Client: Which surface of the target, an SGNH/GDSL hydrolase family protein from Actinomycetes, does this 66-residue minibinder cover?

The target sequence is: MSTVWLFTGDSVTQGALHTFGWRDYTQLFAERVRFELDRPSDAVINTGVSGQRVSQLDVEGAVLRHRPDVVVLMFGLNDCAAGPAGLPAFTRDYAAVISRVRRAGAKVVLQTPNRAPASGWPDLPAYAEAVRTLDADVLVDHHAAWDGGEHWMGSGCHPNEYGHRALARNLLRALDLWEPVGVSGSLFIP

The starting binder is: MDKVGGMTMEQQKELLNVAYEIADKAWEWAKENDLDISVDLNPRVKEKDGKEVFGVEVSIRERDKR

The two are predicted to dock like this:
Amino acid sequence: MSTVWLFTGDSVTQGALHTFGWRDYTQLFAERVRFELDRPSDAVINTGVSGQRVSQLDVEGAVLRHRPDVVVLMFGLNDCAAGPAGLPAFTRDYAAVISRVRRAGAKVVLQTPNRAPASGWPDLPAYAEAVRTLDADVLVDHHAAWDGGEHWMGSGCHPNEYGHRALARNLLRALDLWEPVGVSGSLFIP
Amino acid sequence: MDKVGGMTMEQQKELLNVAYEIADKAWEWAKENDLDISVDLNPRVKEKDGKEVFGVEVSIRERDKR
Repeated sequence: MSTVWLFTGDSVTQGALHTFGWRDYTQLFAERVRFELDRPSDAVINTGVSGQRVSQLDVEGAVLRHRPDVVVLMFGLNDCAAGPAGLPAFTRDYAAVISRVRRAGAKVVLQTPNRAPASGWPDLPAYAEAVRTLDADVLVDHHAAWDGGEHWMGSGCHPNEYGHRALARNLLRALDLWEPVGVSGSLFIP
Repeated sequence: MDKVGGMTMEQQKELLNVAYEIADKAWEWAKENDLDISVDLNPRVKEKDGKEVFGVEVSIRERDKR
């Protein structure tokens, strides 16, 4: 009947600083499922942590403890600081997280990271590609769908309020939950 | 490096763990009362008197079984 949606990842999923008082993409998602789709009992749990890499995720404590039906993951923005040498460990660790979550009975929605300036995140495209190779129930390819570029960015690798609307739209579309005429579908995205 | 408000990554995780314990307590209470509930966790930053303040919002609601 009701679904427990669990979001985890880094500062983009945490959403605490970079939306300037506007809602982050997990909050926009919650508005869509609870209000617009009339699922007021759906839970949205956000355990994102600023700076977190996939190897630092406490899968038991931050994810499985909450008995989620669906786990929505986004890592790579901080992980890519390890450069090309870090790709094998990133891929292995992420695959292990996905496997743990799926063995516990939850579906995995996997998100590539948004784009970021190449000067600060030169290896991010390679990490996004690594994410695309992972075996998940749904893949949301934000990296490929980052059409607004700098208009969607706040500071550094962090989307602004417009970027968060794009993240929510991409996610909702991938889950077949998006509509153009709803509040979540009609928000301005430059 | 990754401070939010005045909290380091470790402190943010510690505060999240407090929120997880609140959720656990709510689940235990619901079991004891034969009720079904939903729990949300939502990190937030508010600006208060020119300072950023980090927090975690916890919402506890009865589940609509329909």

Consultant: It covers a short target strand and the loops and helices around it. The binder's first strand runs along that target strand, while its first helix lies across the neighbouring surface. All structures and binding effects discussed here are computed predictions rather than measurements.

Client: The first round makes D2→N in a loop, Q12→R in the first helix and L41→H in the first strand. What happens?

Consultant: The variant ranks lower than the start, which remains the running best. Originally, binder D2 grazes target S50 and G51, Q12 hydrogen-bonds to target Q14, and L41 rests on target I45 while pairing backbones with N46. The variant cannot be placed reliably, and no single swap can be blamed.

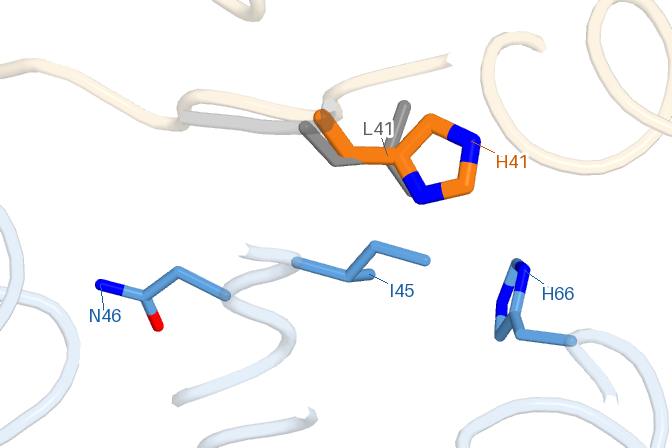
L41→H overlaid on the earlier pose, with the old side chain gray, the new one orange and target I45, N46 and H66 blue. Only one of the repeated predictions is pictured each time, with dashes for its possible hydrogen bonds; the text counts only contacts that most of the models share.

Client: What about Y20→W in the helix, D40→M in the strand and D64→H in a loop?

Consultant: The predicted effect is negative. Binder Y20 nestles among target T47, G61, A62, R65 and H66, D40 forms a salt bridge with target R34, and the D64 backbone bonds to target S41. The new contacts are uncertain, but tryptophan may be too bulky, and methionine cannot supply the charge.

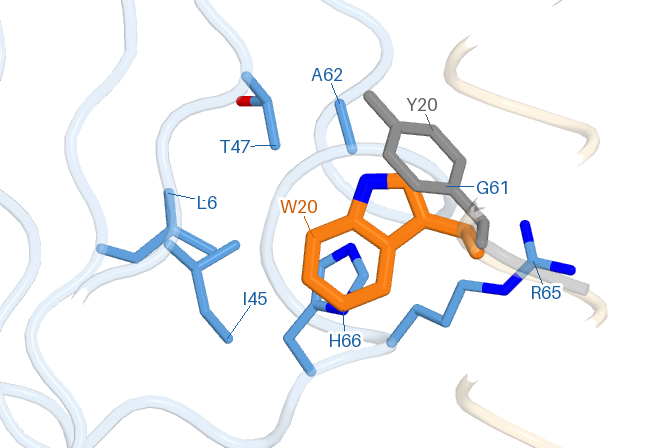
Y20→W overlaid on the earlier pose, near target T47, G61, A62, R65 and H66.

Client: And D40→W alone?

Consultant: It ranks lower. Besides pairing with target R34, the aspartate touches target V44 and hydrogen-bonds to its backbone. No dependable pose emerges with tryptophan, whose large neutral ring is probably a poor substitute for a carboxylate beside arginine.

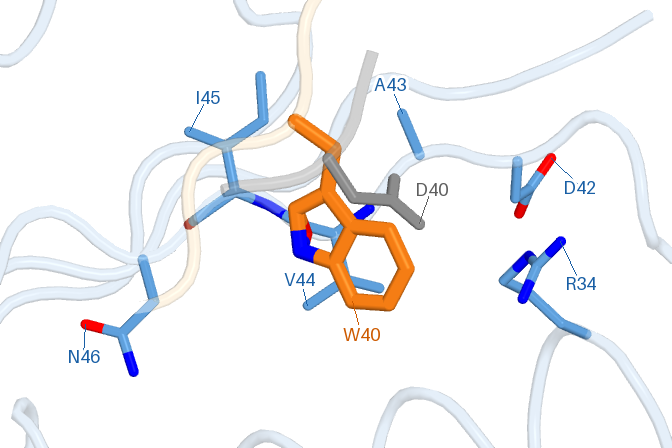
D40→W with target R34 and the stretch from D42 to N46.

Client: How does D24→N in the binder's helix fare?

Consultant: Its predicted effect is negative. Binder D24 makes a salt bridge with target R65. Asparagine keeps roughly the same shape without the charge, which suggests that the charge matters, although the variant's placement is unresolved.

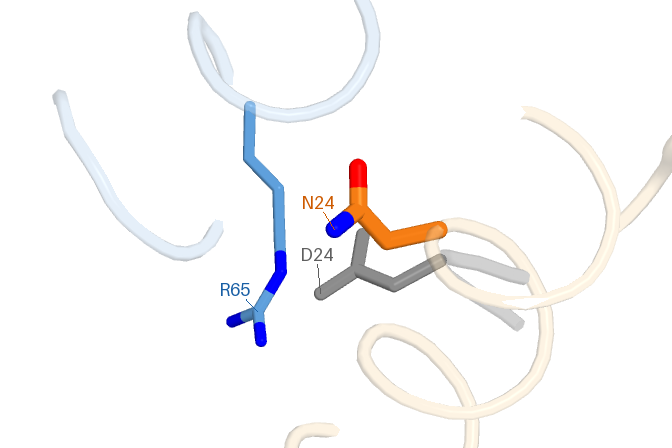
D24→N overlaid on the earlier pose, beside target R65.

Client: Suppose the binder takes D24→Y, with R44→D in the first strand and R66→E at its tail.

Consultant: That ranks lower too, with no trustworthy pose. The swaps remove the charges behind binder D24's bridge to target R65 and binder R66's bridge to target D38. Either loss could contribute, while binder R44 only brushes target A16 and Q27 at this stage.

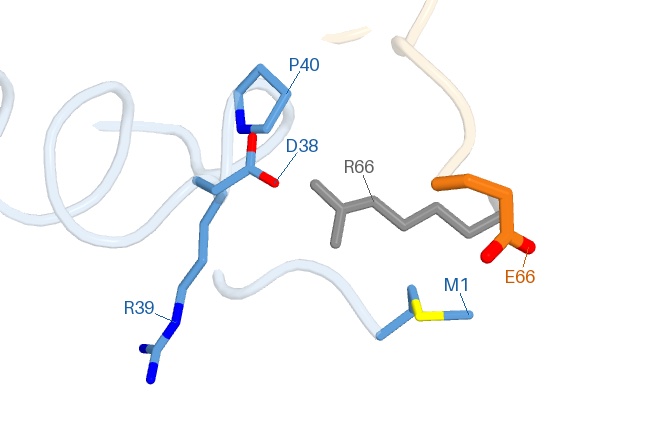
R66→E overlaid on the earlier pose, near target M1, D38, R39 and P40.

Client: What comes of V4→S in a loop, L41→N, and R61→T in the second strand?

Consultant: The predicted effect is negative, so the start stays. Binder V4 and L41 make nonpolar contacts with target L17 and I45 respectively, and R61 hydrogen-bonds to the backbone of target P40 and D42. Short polar replacements might give up both packing and reach, but their positions are too uncertain to tell.

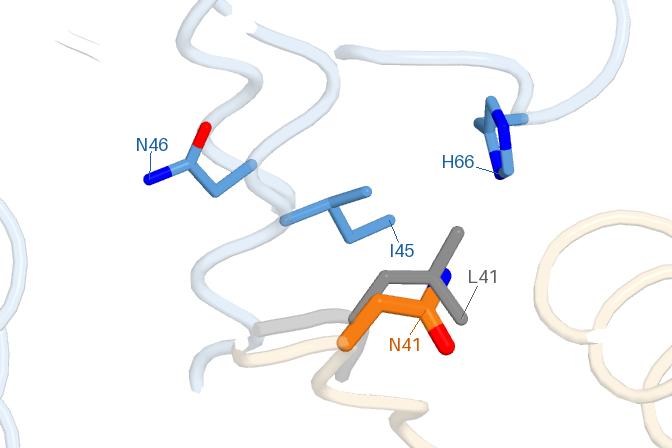
L41→N beside target I45, N46 and H66.

Client: What about D40→E and P43→S, both in the first strand?

Consultant: This ranks far higher and becomes the running best. Binder E40 keeps the bridge to target R34 and the bond to the V44 backbone, and now lies against A43. Where proline leaned on target Q14 and N46, binder S43 hydrogen-bonds to Q14 and the G48 backbone, touches T47 and pairs backbones with N46.

Serine has the backbone NH that proline lacks, which plausibly improves strand pairing, though the swaps are not separated. Elsewhere, binder M9 and Q12 gain packing against target V49, while binder L41 loses target I45.

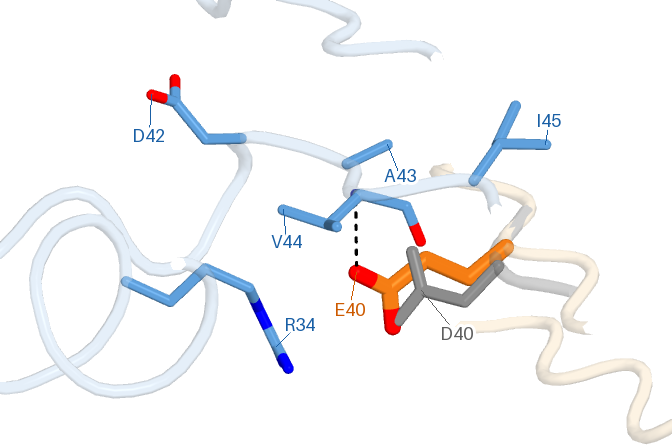
D40→E with target R34, A43 and V44.

Client: From there, what does S38→I in the same strand do?

Consultant: The predicted effect is positive, and the swap is carried forward. Binder S38 by now only skims target S41, D42 and A43, whereas isoleucine settles against S41. Binder L41 also regains target I45, and R61 bonds to the target D42 backbone. Isoleucine's branched side chain favors strands, so it may steady this segment as well as add surface.

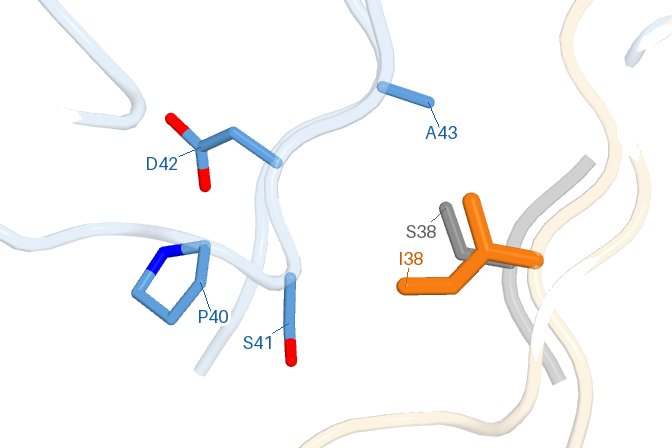
S38→I beside target P40, S41, D42 and A43.

Client: How about Q12→R, E40→F and R44→H together?

Consultant: They rank far lower, and the binder has no reliable placement. In the running best, binder Q12 bonds to target Q14, E40 pairs with target R34, and R44 now bridges to the target's D24 and touches Q27. Losing those charge pairs is a likely cause, in keeping with the earlier neutral replacements at position 40.

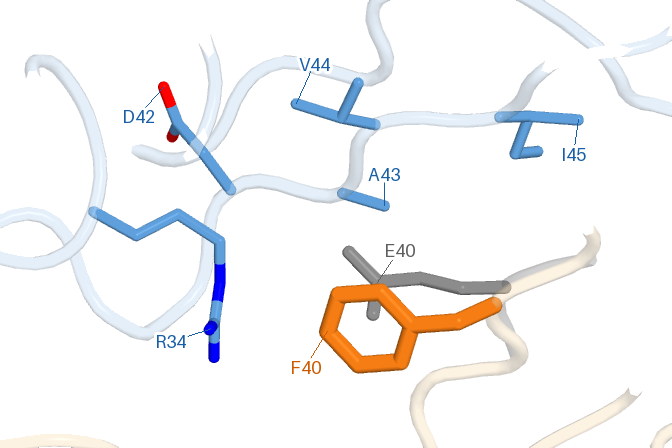
E40→F with target R34, A43 and V44.

Client: And the binder swaps D24→K, R44→G and R61→G?

Consultant: The predicted effect is strongly negative. Lysine puts a positive charge where binder D24 paired with target R65. The glycines remove the side chains that reach target D24 and the P40 and D42 backbone, and may loosen the binder's strands. Without a credible pose, these explanations remain inferences.

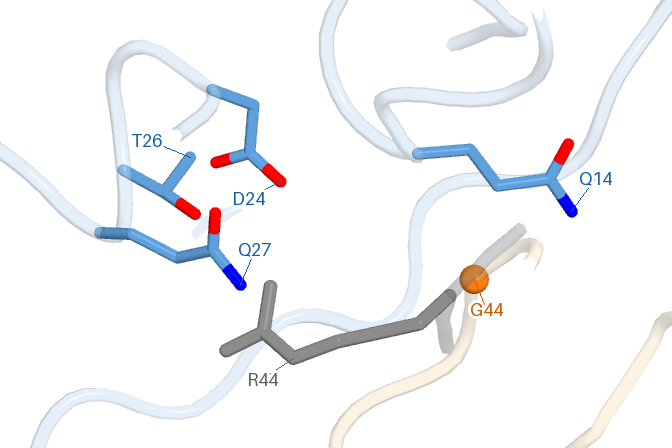
R44→G near target Q14, D24, T26 and Q27.

Client: This round has N17→Q and E21→D in the helix, plus E47→F in the first strand. Where does it land?

Consultant: It ranks about level, and the running best is unchanged. Binder position 17 stays at the fringe of target R65, D21 turns a glancing contact with R65 into a salt bridge, and F47 keeps contact with target F20 while adding G21. The contacts do not explain why these additions bring no advantage.

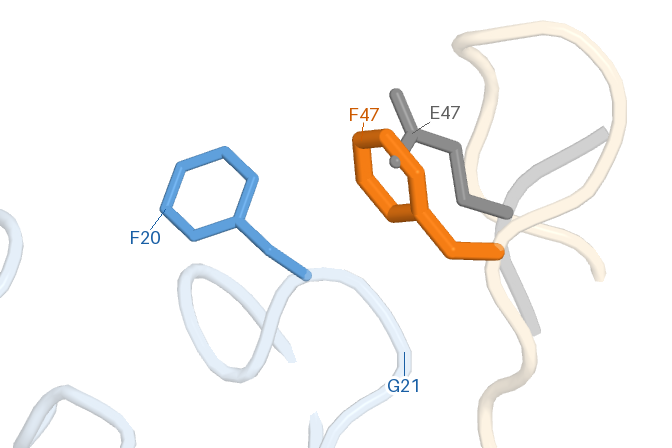
E47→F beside target F20 and G21.

Client: What about L16→R and E21→Q in the helix, with R61→E?

Consultant: The design ranks far lower. Binder L16 lightly touches target T47 and V49, and its replacement bonds to the T47 backbone. Neither Q21 nor E61 holds a steady contact, so the bonds to target P40 and D42 disappear. Binder Y20 also trades packing on target T47 and G61 for hydrogen bonds. Relieving the like-charge encounter between binder R61 and target R34 apparently does not compensate.

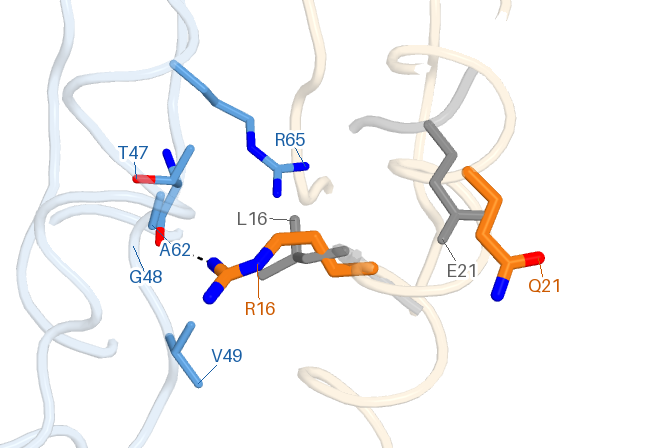
L16→R and E21→Q with target T47, V49 and R65.

Client: And L16→Y by itself?

Consultant: The predicted effect is large and negative. Unlike leucine, tyrosine lies firmly against target T47, G48 and V49 and bonds to the G48 backbone. However, binder Y20 and S43 both lose target T47, and the S43 bond to target Q14 shifts to that residue's backbone. The ring seems to win its contacts by displacing its neighbours.

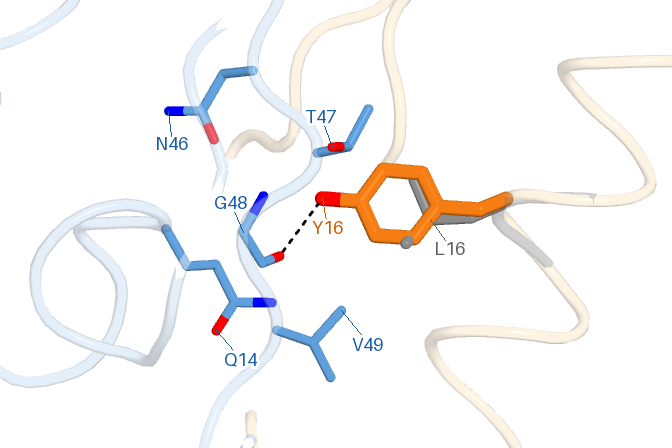
L16→Y near target Q14, T47, G48 and V49.

Client: What follows from N42→H and S43→N in the first strand, with R61→K?

Consultant: It ranks much lower. Binder H42 touches target V44 instead of bonding to N46. N43 still reaches target Q14 and N46, but lacks serine's backbone pairing and bond to G48. K61 remains near the positive charge of target R34 without arginine's hydrogen bonds, and binder R44 loses its bridge to target D24. The strand pairing may be disturbed, though no swap is isolated.

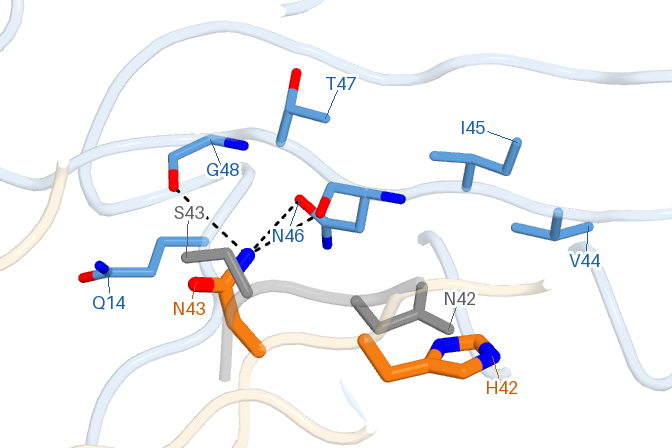
S43→N and N42→H with target Q14, V44, N46 and G48.

Client: How do L41→V and K46→Y in the first strand fare with V58→I in the second?

Consultant: The predicted effect is positive, and all three join the running best. Binder V41 keeps the backbone pairing with target N46 but gives up leucine's packing on I45 and H66, while binder N42 gains a bond to the target V44 backbone. Binder positions 46 and 58 have no lasting target contact before or after. The contacts explain little here; perhaps these strand-favoring residues support the binder's own sheet.

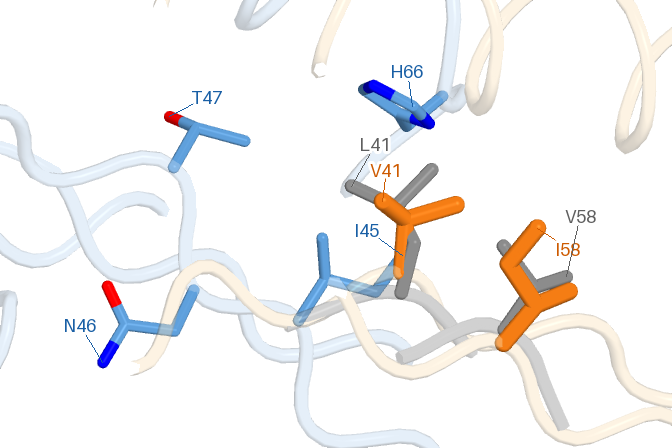
L41→V and V58→I with target I45, N46, T47 and H66.

Client: What does L16→Y do on this new background?

Consultant: Again it ranks far lower. Leucine only grazes target V49, while tyrosine presses on T47 and V49 and bonds to the G48 backbone. Binder Y20 gains a bond to target H66 but loses its packing against T47, G61 and A62. The repeat supports the idea that bulk at position 16 unseats Y20.

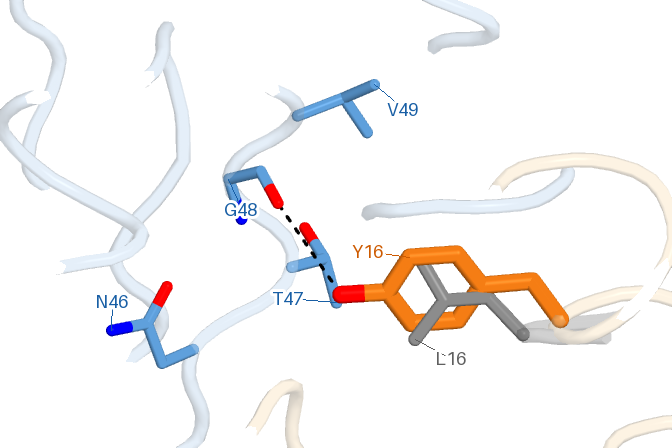
L16→Y beside target N46, T47, G48 and V49.

Client: And R66→E alone?

Consultant: The predicted effect is roughly neutral, so the swap is not kept. Binder R66 now scarcely meets target P40, and glutamate bonds to the backbone of target M1. The tail appears to tolerate either charge here.

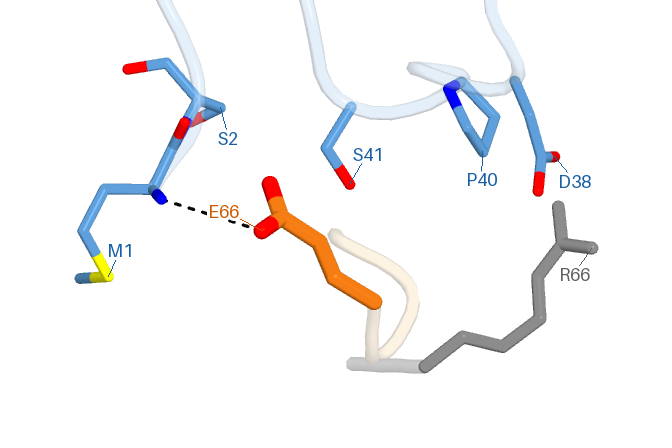
R66→E near target M1, S2, D38 and P40.

Client: Which design is best overall?

Consultant: The one carrying S38→I, D40→E, L41→V, P43→S, K46→Y and V58→I. It ranks far higher than the start, and its interface is predicted with confidence.

Its sequence is: MDKVGGMTMEQQKELLNVAYEIADKAWEWAKENDLDIIVEVNSRVYEKDGKEVFGVEISIRERDKR

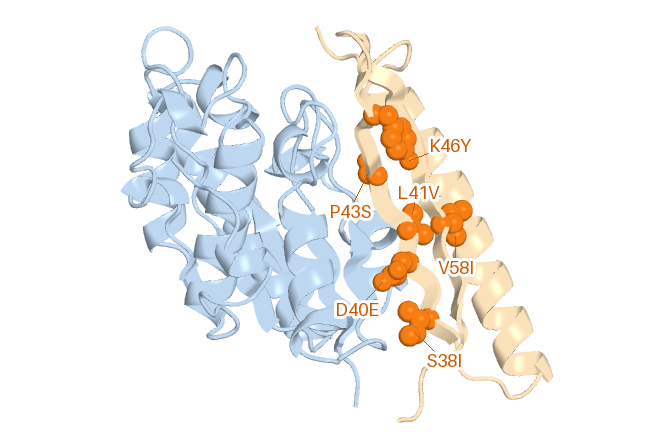
The whole final complex, with the target pale blue, the binder pale orange and side chains that differ from the start as orange spheres.

Client: So what does this target want from a binder?

Consultant: The predictions favor a binder strand that hydrogen-bonds along target V44 to G48. They prefer isoleucine at binder position 38 and an acid at 40 facing target R34, with glutamate there and serine at 43 as the best pairing seen. Valine at 41 is favored as part of a set with Y46 and I58. On either side, binder R44 pairs with target D24, and binder R61 reaches the backbone of target P40 and D42.

On the binder's helix, they favor keeping Y20 seated between target T47 and H66, an acid at 24 for target R65, and M9, Q12 and K13 around target V49, with the modest bulk of leucine at 16.

They argue against neutralizing binder positions 24 or 40 and against tyrosine at 16. Every combination that replaces binder R44 or R61, or puts a polar residue at 41, also ranks lower, though those swaps never appear alone. An added contact is not expected to help binding if it dislodges Y20 or disturbs the strand pairing.